# A nanobody against NLRC5 from Bombina bombina

The nanobody covers a patch near the C-terminal end of this NLRC5 sequence, where helix ends, loops and a short strand present hydrophobic side chains, charges and exposed backbone. All structures and binding outcomes here are computed predictions, not measurements.

Target: MLPRLKHLRNLDLKLCGILDNIFKTLAHGFRSCQHLEEIILSWNSIGDEGACALATELNHMRKLRILDLEKNQITKQGAESVTQALISCLRIQVVRLWGNKISKDDEERLLEQEPRITF

Starting nanobody: EVQLVESGGGLVQPGGSLRLSCVGSGRLSRYNFMGWYRQAPGQEPEFLARIISSYGTHYADSVKGRFTISRDLAKSTVYLQMDYLKPEDTAVYYCNAWNRRLEELAWGQGTQVTVSS

Predicted complex (target, then binder):
């Protein structure tokens, strides 16, 4: 539970050594942070389970515009979960996924569904 | 800077049809996608349809086969043709558009559609 973070607009957790199992738990708290506009999670060890957990919270973050997941360990499965969730994200302008474990072919297929992603 | 204006909403009987229009203030060919959403009172916004440049159209399962998205780039307009309307389709309908260069997502103000006898 993150009631103290209700007012947070920007969250920068770049290079924080975040492991996937820890992030899976942390992501559930984001639904209480309705004012978040930017989340930076680059250069951590987030994998598919963490990405999927985040994806289930995205539609609760109604002001979110920027999500940076560069340089993590997300494969196509986690990226697909995030991509499908973006249809419900009314303010997201960009999701950054460069430097993960996603093949070039899978990157193209994801862009066919959601152009707001960058690789 | 981009302005989107919806029109064509109104009152229609069940089983009827409406065509919504969304006019943009600039060239729609510069937008990587354009789409339609709706929001009924007390409900979360719902995706309906989207045109993604170079890739085609996508529809929510709830409206597939009844709704058709199209566009006329010369008129800077996106359309939503809605057939076989049901009371459940009553909502405010919004269009949006996204531009990769600016990373900008724009929304219209909405147009009310009411399906009632």

Numbering runs sequentially along each chain, without an antibody scheme. Initially, the nanobody's framework residues Y37, P45, F47 and W107 cover target I87 and L90. CDR1 and CDR2 meet the target stretch from E112 to R116, while CDR3 reaches from target R91 across to P115. Each variant mutates the baseline, the best nanobody so far, and is compared with it.

## 1. R50A/L105Y

This variant is predicted to bind far worse, and no reliable pose emerges. In the baseline, CDR2's R50 forms a salt bridge with target E114 and hydrogen-bonds to the Q113 backbone. Alanine can do neither. Tyrosine also adds bulk where CDR3's L105 meets target R91, so either mutation could be responsible.

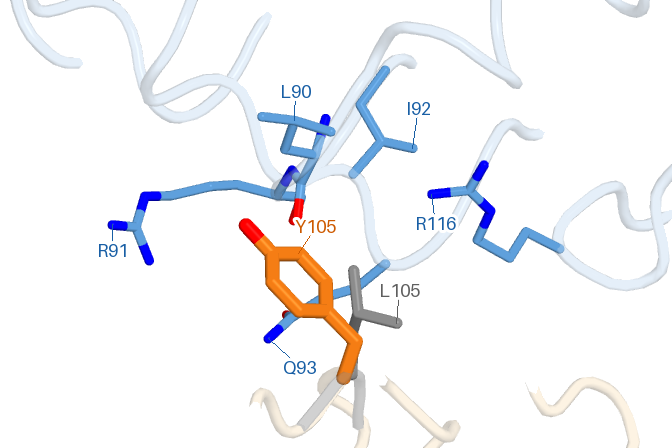
L105Y near target L90, R91 and I92, overlaid on the baseline pose, with the old side chain gray, the new orange and target residues blue. Only one of the repeated predictions is pictured each time, with dashes for its possible hydrogen bonds; only those that persist from model to model count as bonds in the text.

## 2. N32T/I52P

The pair underperforms badly in silico, leaving the placement uncertain. CDR1's N32 only grazes target P115, whereas CDR2's I52 rests against Q113 and P115. Proline may both shrink that contact and distort the loop.

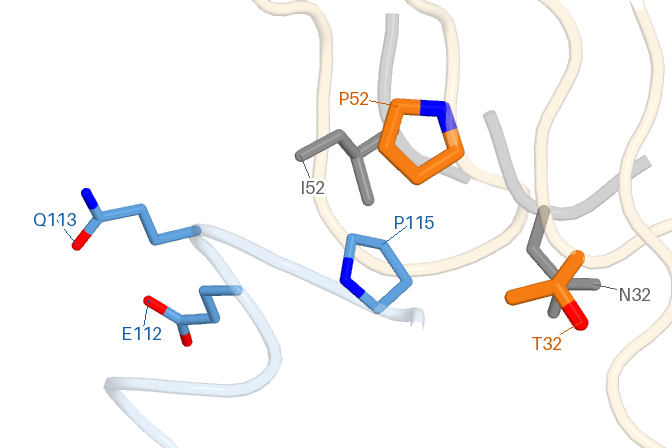
I52P and N32T beside target E112, Q113 and P115.

## 3. F33W/I52A

These mutations are predicted to impair binding severely, with no dependable pose. The nanobody's F33, in CDR1, and I52 both lie against target P115, and F33 also meets R116. Enlarging one while trimming the other plausibly spoils their fit around the proline.

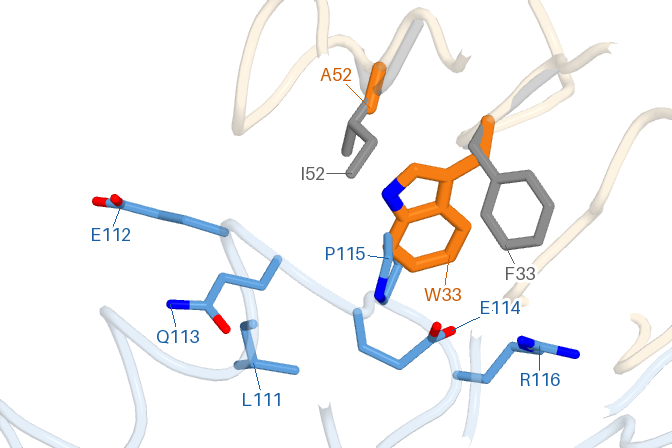
F33W and I52A near target Q113, P115 and R116, overlaid on the baseline pose.

## 4. F33G/L105Y

The modelled interface deteriorates sharply, and the nanobody has no settled position. Glycine removes the ring covering target P115 and R116, a likely cost, although L105Y again alters the contact with target R91.

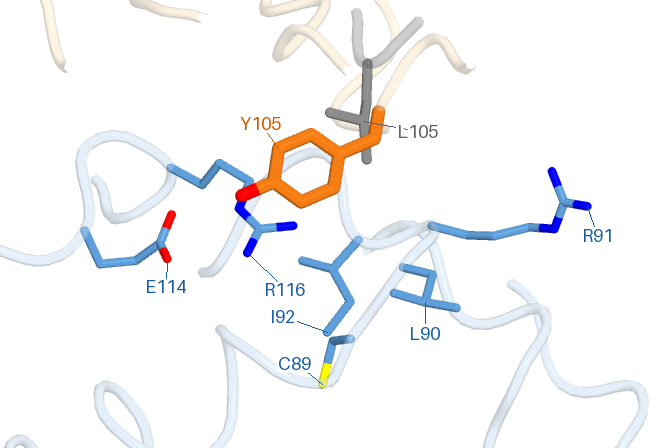
L105Y near target L90, R91 and I92, overlaid on the baseline pose.

## 5. Y55G/H58L

The variant is predicted to bind worse. Both positions lie in CDR2. Glycine gives up Y55's contact with target E112, and L58 only brushes target I87 and Q113, where H58 brushed E112. Nanobody I52 also loses target Q113. A new hydrogen bond from nanobody R100 to the target's I117 backbone apparently does not compensate.

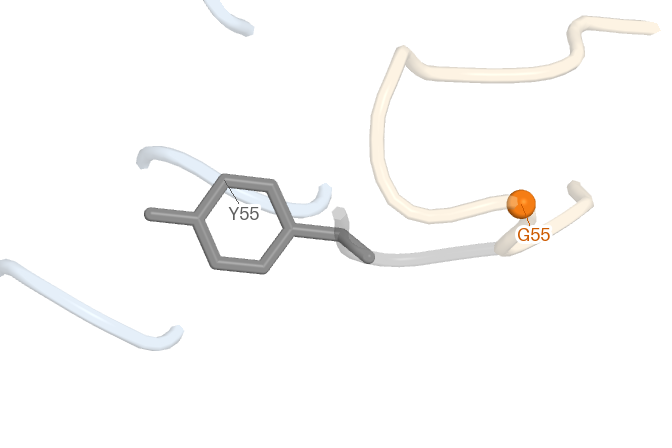
Y55G, with the baseline overlaid on the new pose and no target residue close enough to draw.

## 6. W98Y/L102T

This CDR3 pair outperforms the baseline in silico and replaces it. Y98 keeps tryptophan's hydrogen bond to the target's Q93 backbone and its contacts with P115 and R116, and now also leans against Q93. Position 102 has no consistent target contact either way.

Elsewhere, nanobody N32 settles against target P115, R50 reaches target I87, and R100 bonds to the target's I117 backbone. The smaller ring may let the loops seat more closely, though T102 could contribute indirectly.

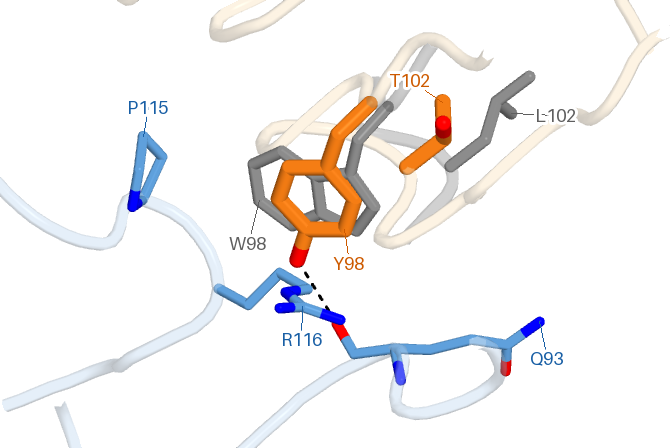
W98Y and L102T with target Q93, P115 and R116.

## 7. I52Y/Y98F

Predicted binding is essentially unchanged, and the baseline stays. Y52 gains a hydrogen bond to the target's Q113 backbone but drops isoleucine's contact with E112. F98 keeps the ring contacts but, lacking a hydroxyl, loses the bond to target Q93. Nanobody R50 also leaves target I87, and E103 loses its salt bridge to target R96. Gains and losses may cancel.

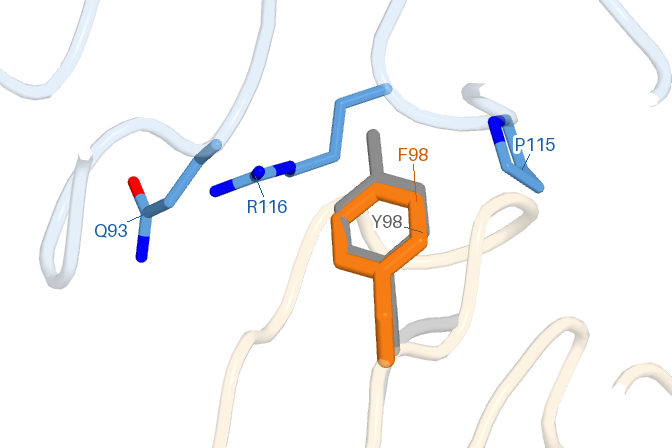
Y98F against target Q93, P115 and R116.

## 8. Y98D/L105H

In silico, this variant underperforms by a wide margin and yields no credible pose. Aspartate might seem suited to target R116, but it cannot replace a ring spanning Q93, P115 and R116. Histidine meanwhile puts a polar group where leucine met target R91.

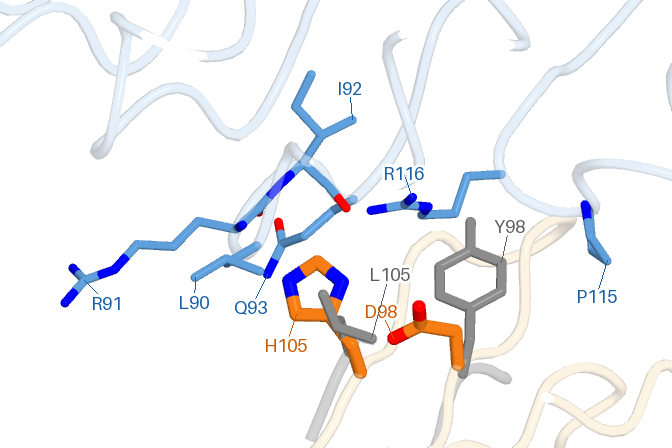
Y98D and L105H near target R91, Q93, P115 and R116, overlaid on the baseline pose.

## 9. R100K/E103L

The modelled interface improves, and this variant becomes the baseline. In CDR3, K100 preserves the hydrogen bonds to the target backbone at P115 and I117 and additionally lies against P115. L103 forfeits the salt bridge to target R96 but stays on V94, whose hydrophobic side chain plausibly suits leucine better. The salt bridge looks dispensable, though the two mutations' contributions cannot be separated.

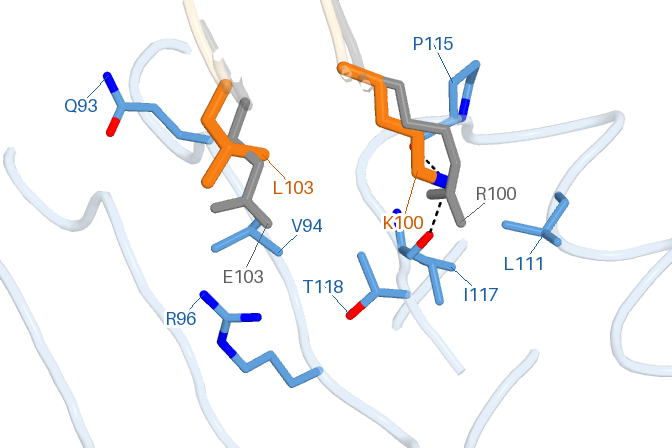
R100K and E103L with target V94, R96, P115 and I117.

## 10. Y98S/K100G

Predicted binding is far worse, and no convincing pose remains. Serine keeps a hydroxyl but lacks tyrosine's reach and surface, while glycine removes the lysine lying along target P115. CDR3 probably loses much of its hold on target Q93 and P115 to I117.

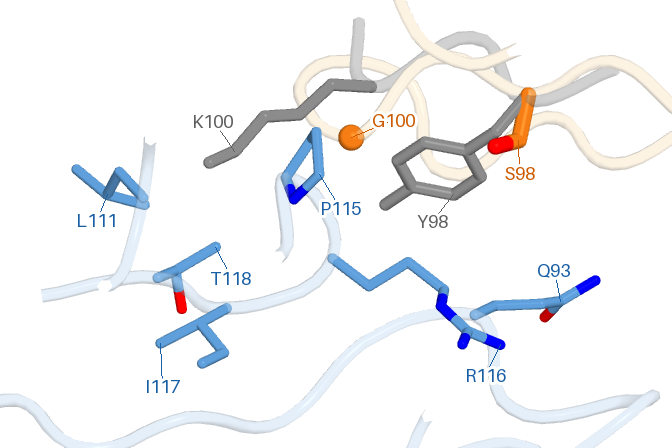
K100G and Y98S near target Q93, P115 and I117, overlaid on the baseline pose.

## 11. F33W/Y55H

This pair is predicted to impair binding greatly. Yet W33 still meets target P115 and R116, and H55 still meets target E112, so the contacts do not explain the decline.

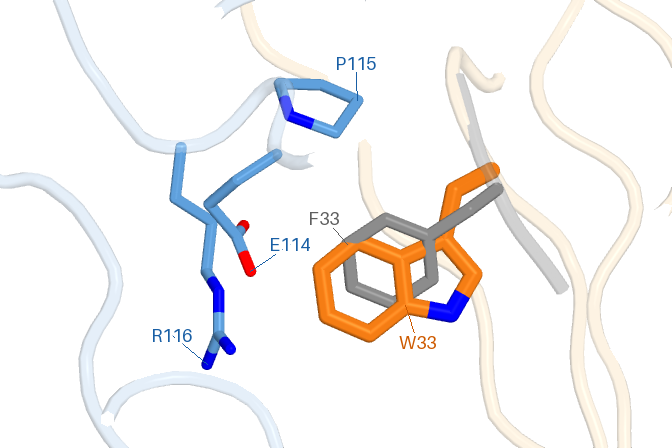
F33W beside target E114, P115 and R116.

## 12. M34Q/I52Y

The variant performs about as well as the baseline in silico and is not kept. CDR1 position 34 makes no lasting target contact with either residue. Y52 retains target Q113 and P115 and adds the Q113 backbone bond, perhaps offset by nanobody Y55 losing target E112.

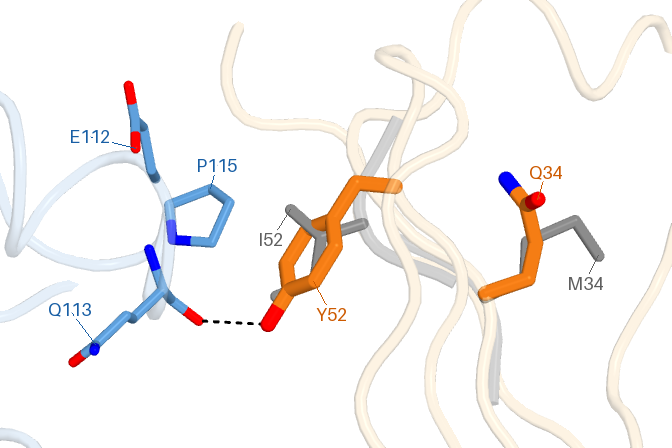
I52Y and M34Q with target E112, Q113 and P115.

## 13. I52Y/Y55G

The prediction holds level, so the baseline stands. Y52 again bonds to the target's Q113 backbone, while G55 gives up target E112. That contact appears expendable with tyrosine at 52, so the decline in variant 5 need not come from Y55G alone.

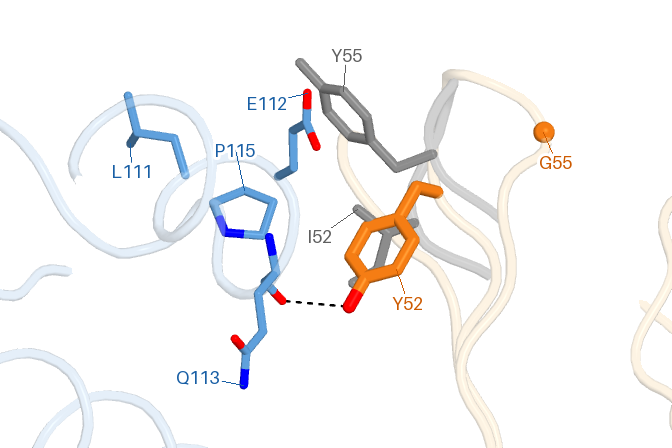
I52Y and Y55G near target L111, E112, Q113 and P115.

## 14. I52Y/E104N

There is no appreciable change in predicted binding, and neither mutation is retained. CDR3 position 104 has no stable target contact before or after. Y52 once more bonds to target Q113 while Y55 loses target E112, suggesting an even trade.

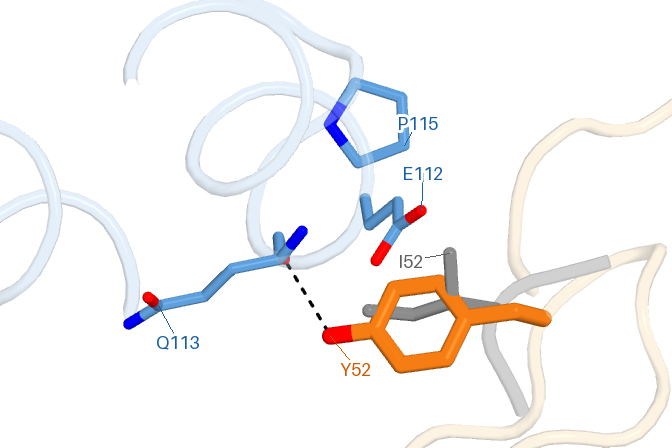
I52Y beside target E112, Q113 and P115.

## 15. R50N/Y55H

The modelled interface deteriorates drastically, with no trustworthy pose. Short, neutral asparagine cannot reproduce arginine's salt bridge to target E114. However, Y55H, at the contact with target E112, also featured in variant 11 and may share the responsibility.

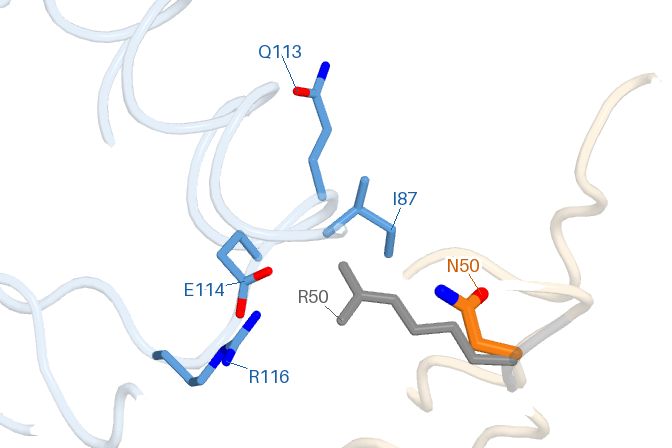
R50N near target I87, Q113, E114 and R116, overlaid on the baseline pose.

## 16. N32S/I52A

This variant is predicted to bind much worse. S32 merely skims target P115, where asparagine sat against it, and A52 no longer holds target Q113 or P115. Shortening both side chains probably leaves the proline poorly enclosed.

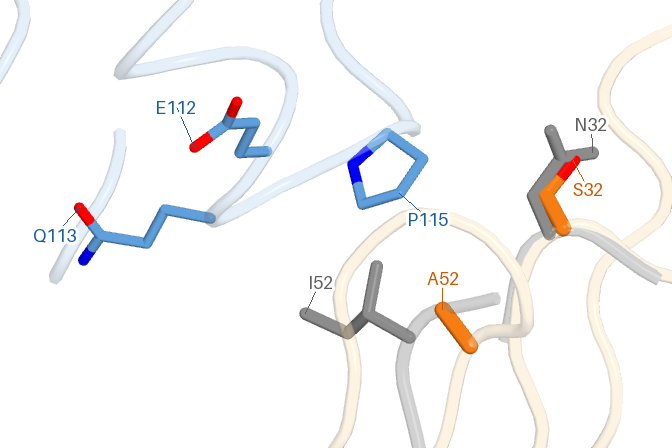
I52A and N32S near target E112, Q113 and P115.

## 17. R50W/Y98Q

The pair underperforms heavily in silico, without a well-defined pose. Tryptophan removes the like charge near target R116, but also the salt bridge to E114. Glutamine takes away the ring covering target Q93, P115 and R116. Either loss could account for the result.

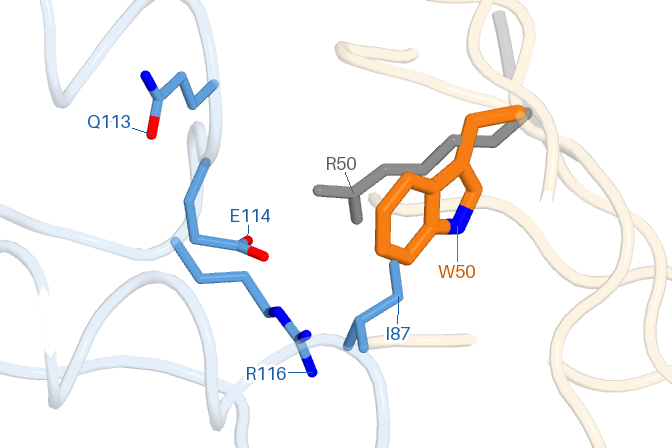
R50W near target I87, Q113, E114 and R116, overlaid on the baseline pose.

## The final design

Variant 9 is the best overall. It carries W98Y/R100K/L102T/E103L, all in CDR3, and is predicted to bind far better than the starting nanobody, with a confidently modelled interface.

Final nanobody: EVQLVESGGGLVQPGGSLRLSCVGSGRLSRYNFMGWYRQAPGQEPEFLARIISSYGTHYADSVKGRFTISRDLAKSTVYLQMDYLKPEDTAVYYCNAYNKRTLELAWGQGTQVTVSS

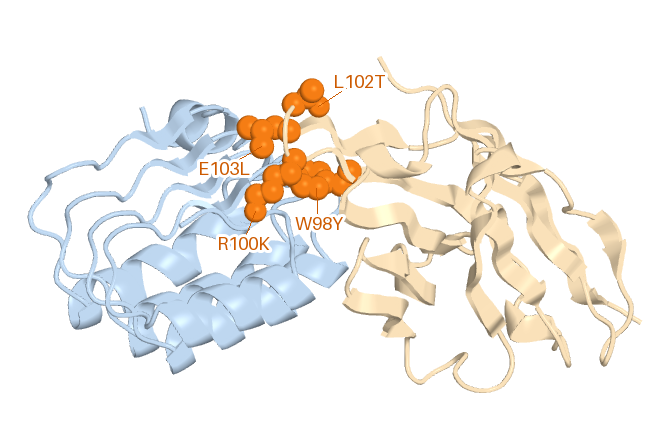
The final complex, with the target pale blue, the nanobody pale orange and the mutated side chains as orange spheres.

## What this target wants

The predictions favor enclosing target P115 and hydrogen-bonding to the exposed backbone nearby. On the nanobody, that means N32, F33, a substantial side chain at 52 (isoleucine or tyrosine), an aromatic at 98, with tyrosine in the best design, and a long basic residue such as lysine at 100. They also favor R50 opposite target E114, leucine at 103 against target V94, and L105 against target R91.

The framework, never mutated here, supplies the rest: Y37, P45, F47 and W107 cover target I87 and L90, and E44 forms a salt bridge with target R62 in the final model.

The predictions argue against replacing R50, putting glycine or tryptophan at 33, alanine or proline at 52, histidine at 55, a non-aromatic residue at 98, glycine at 100, or a ring at 105. Because all were tested in pairs, each warning is an inference.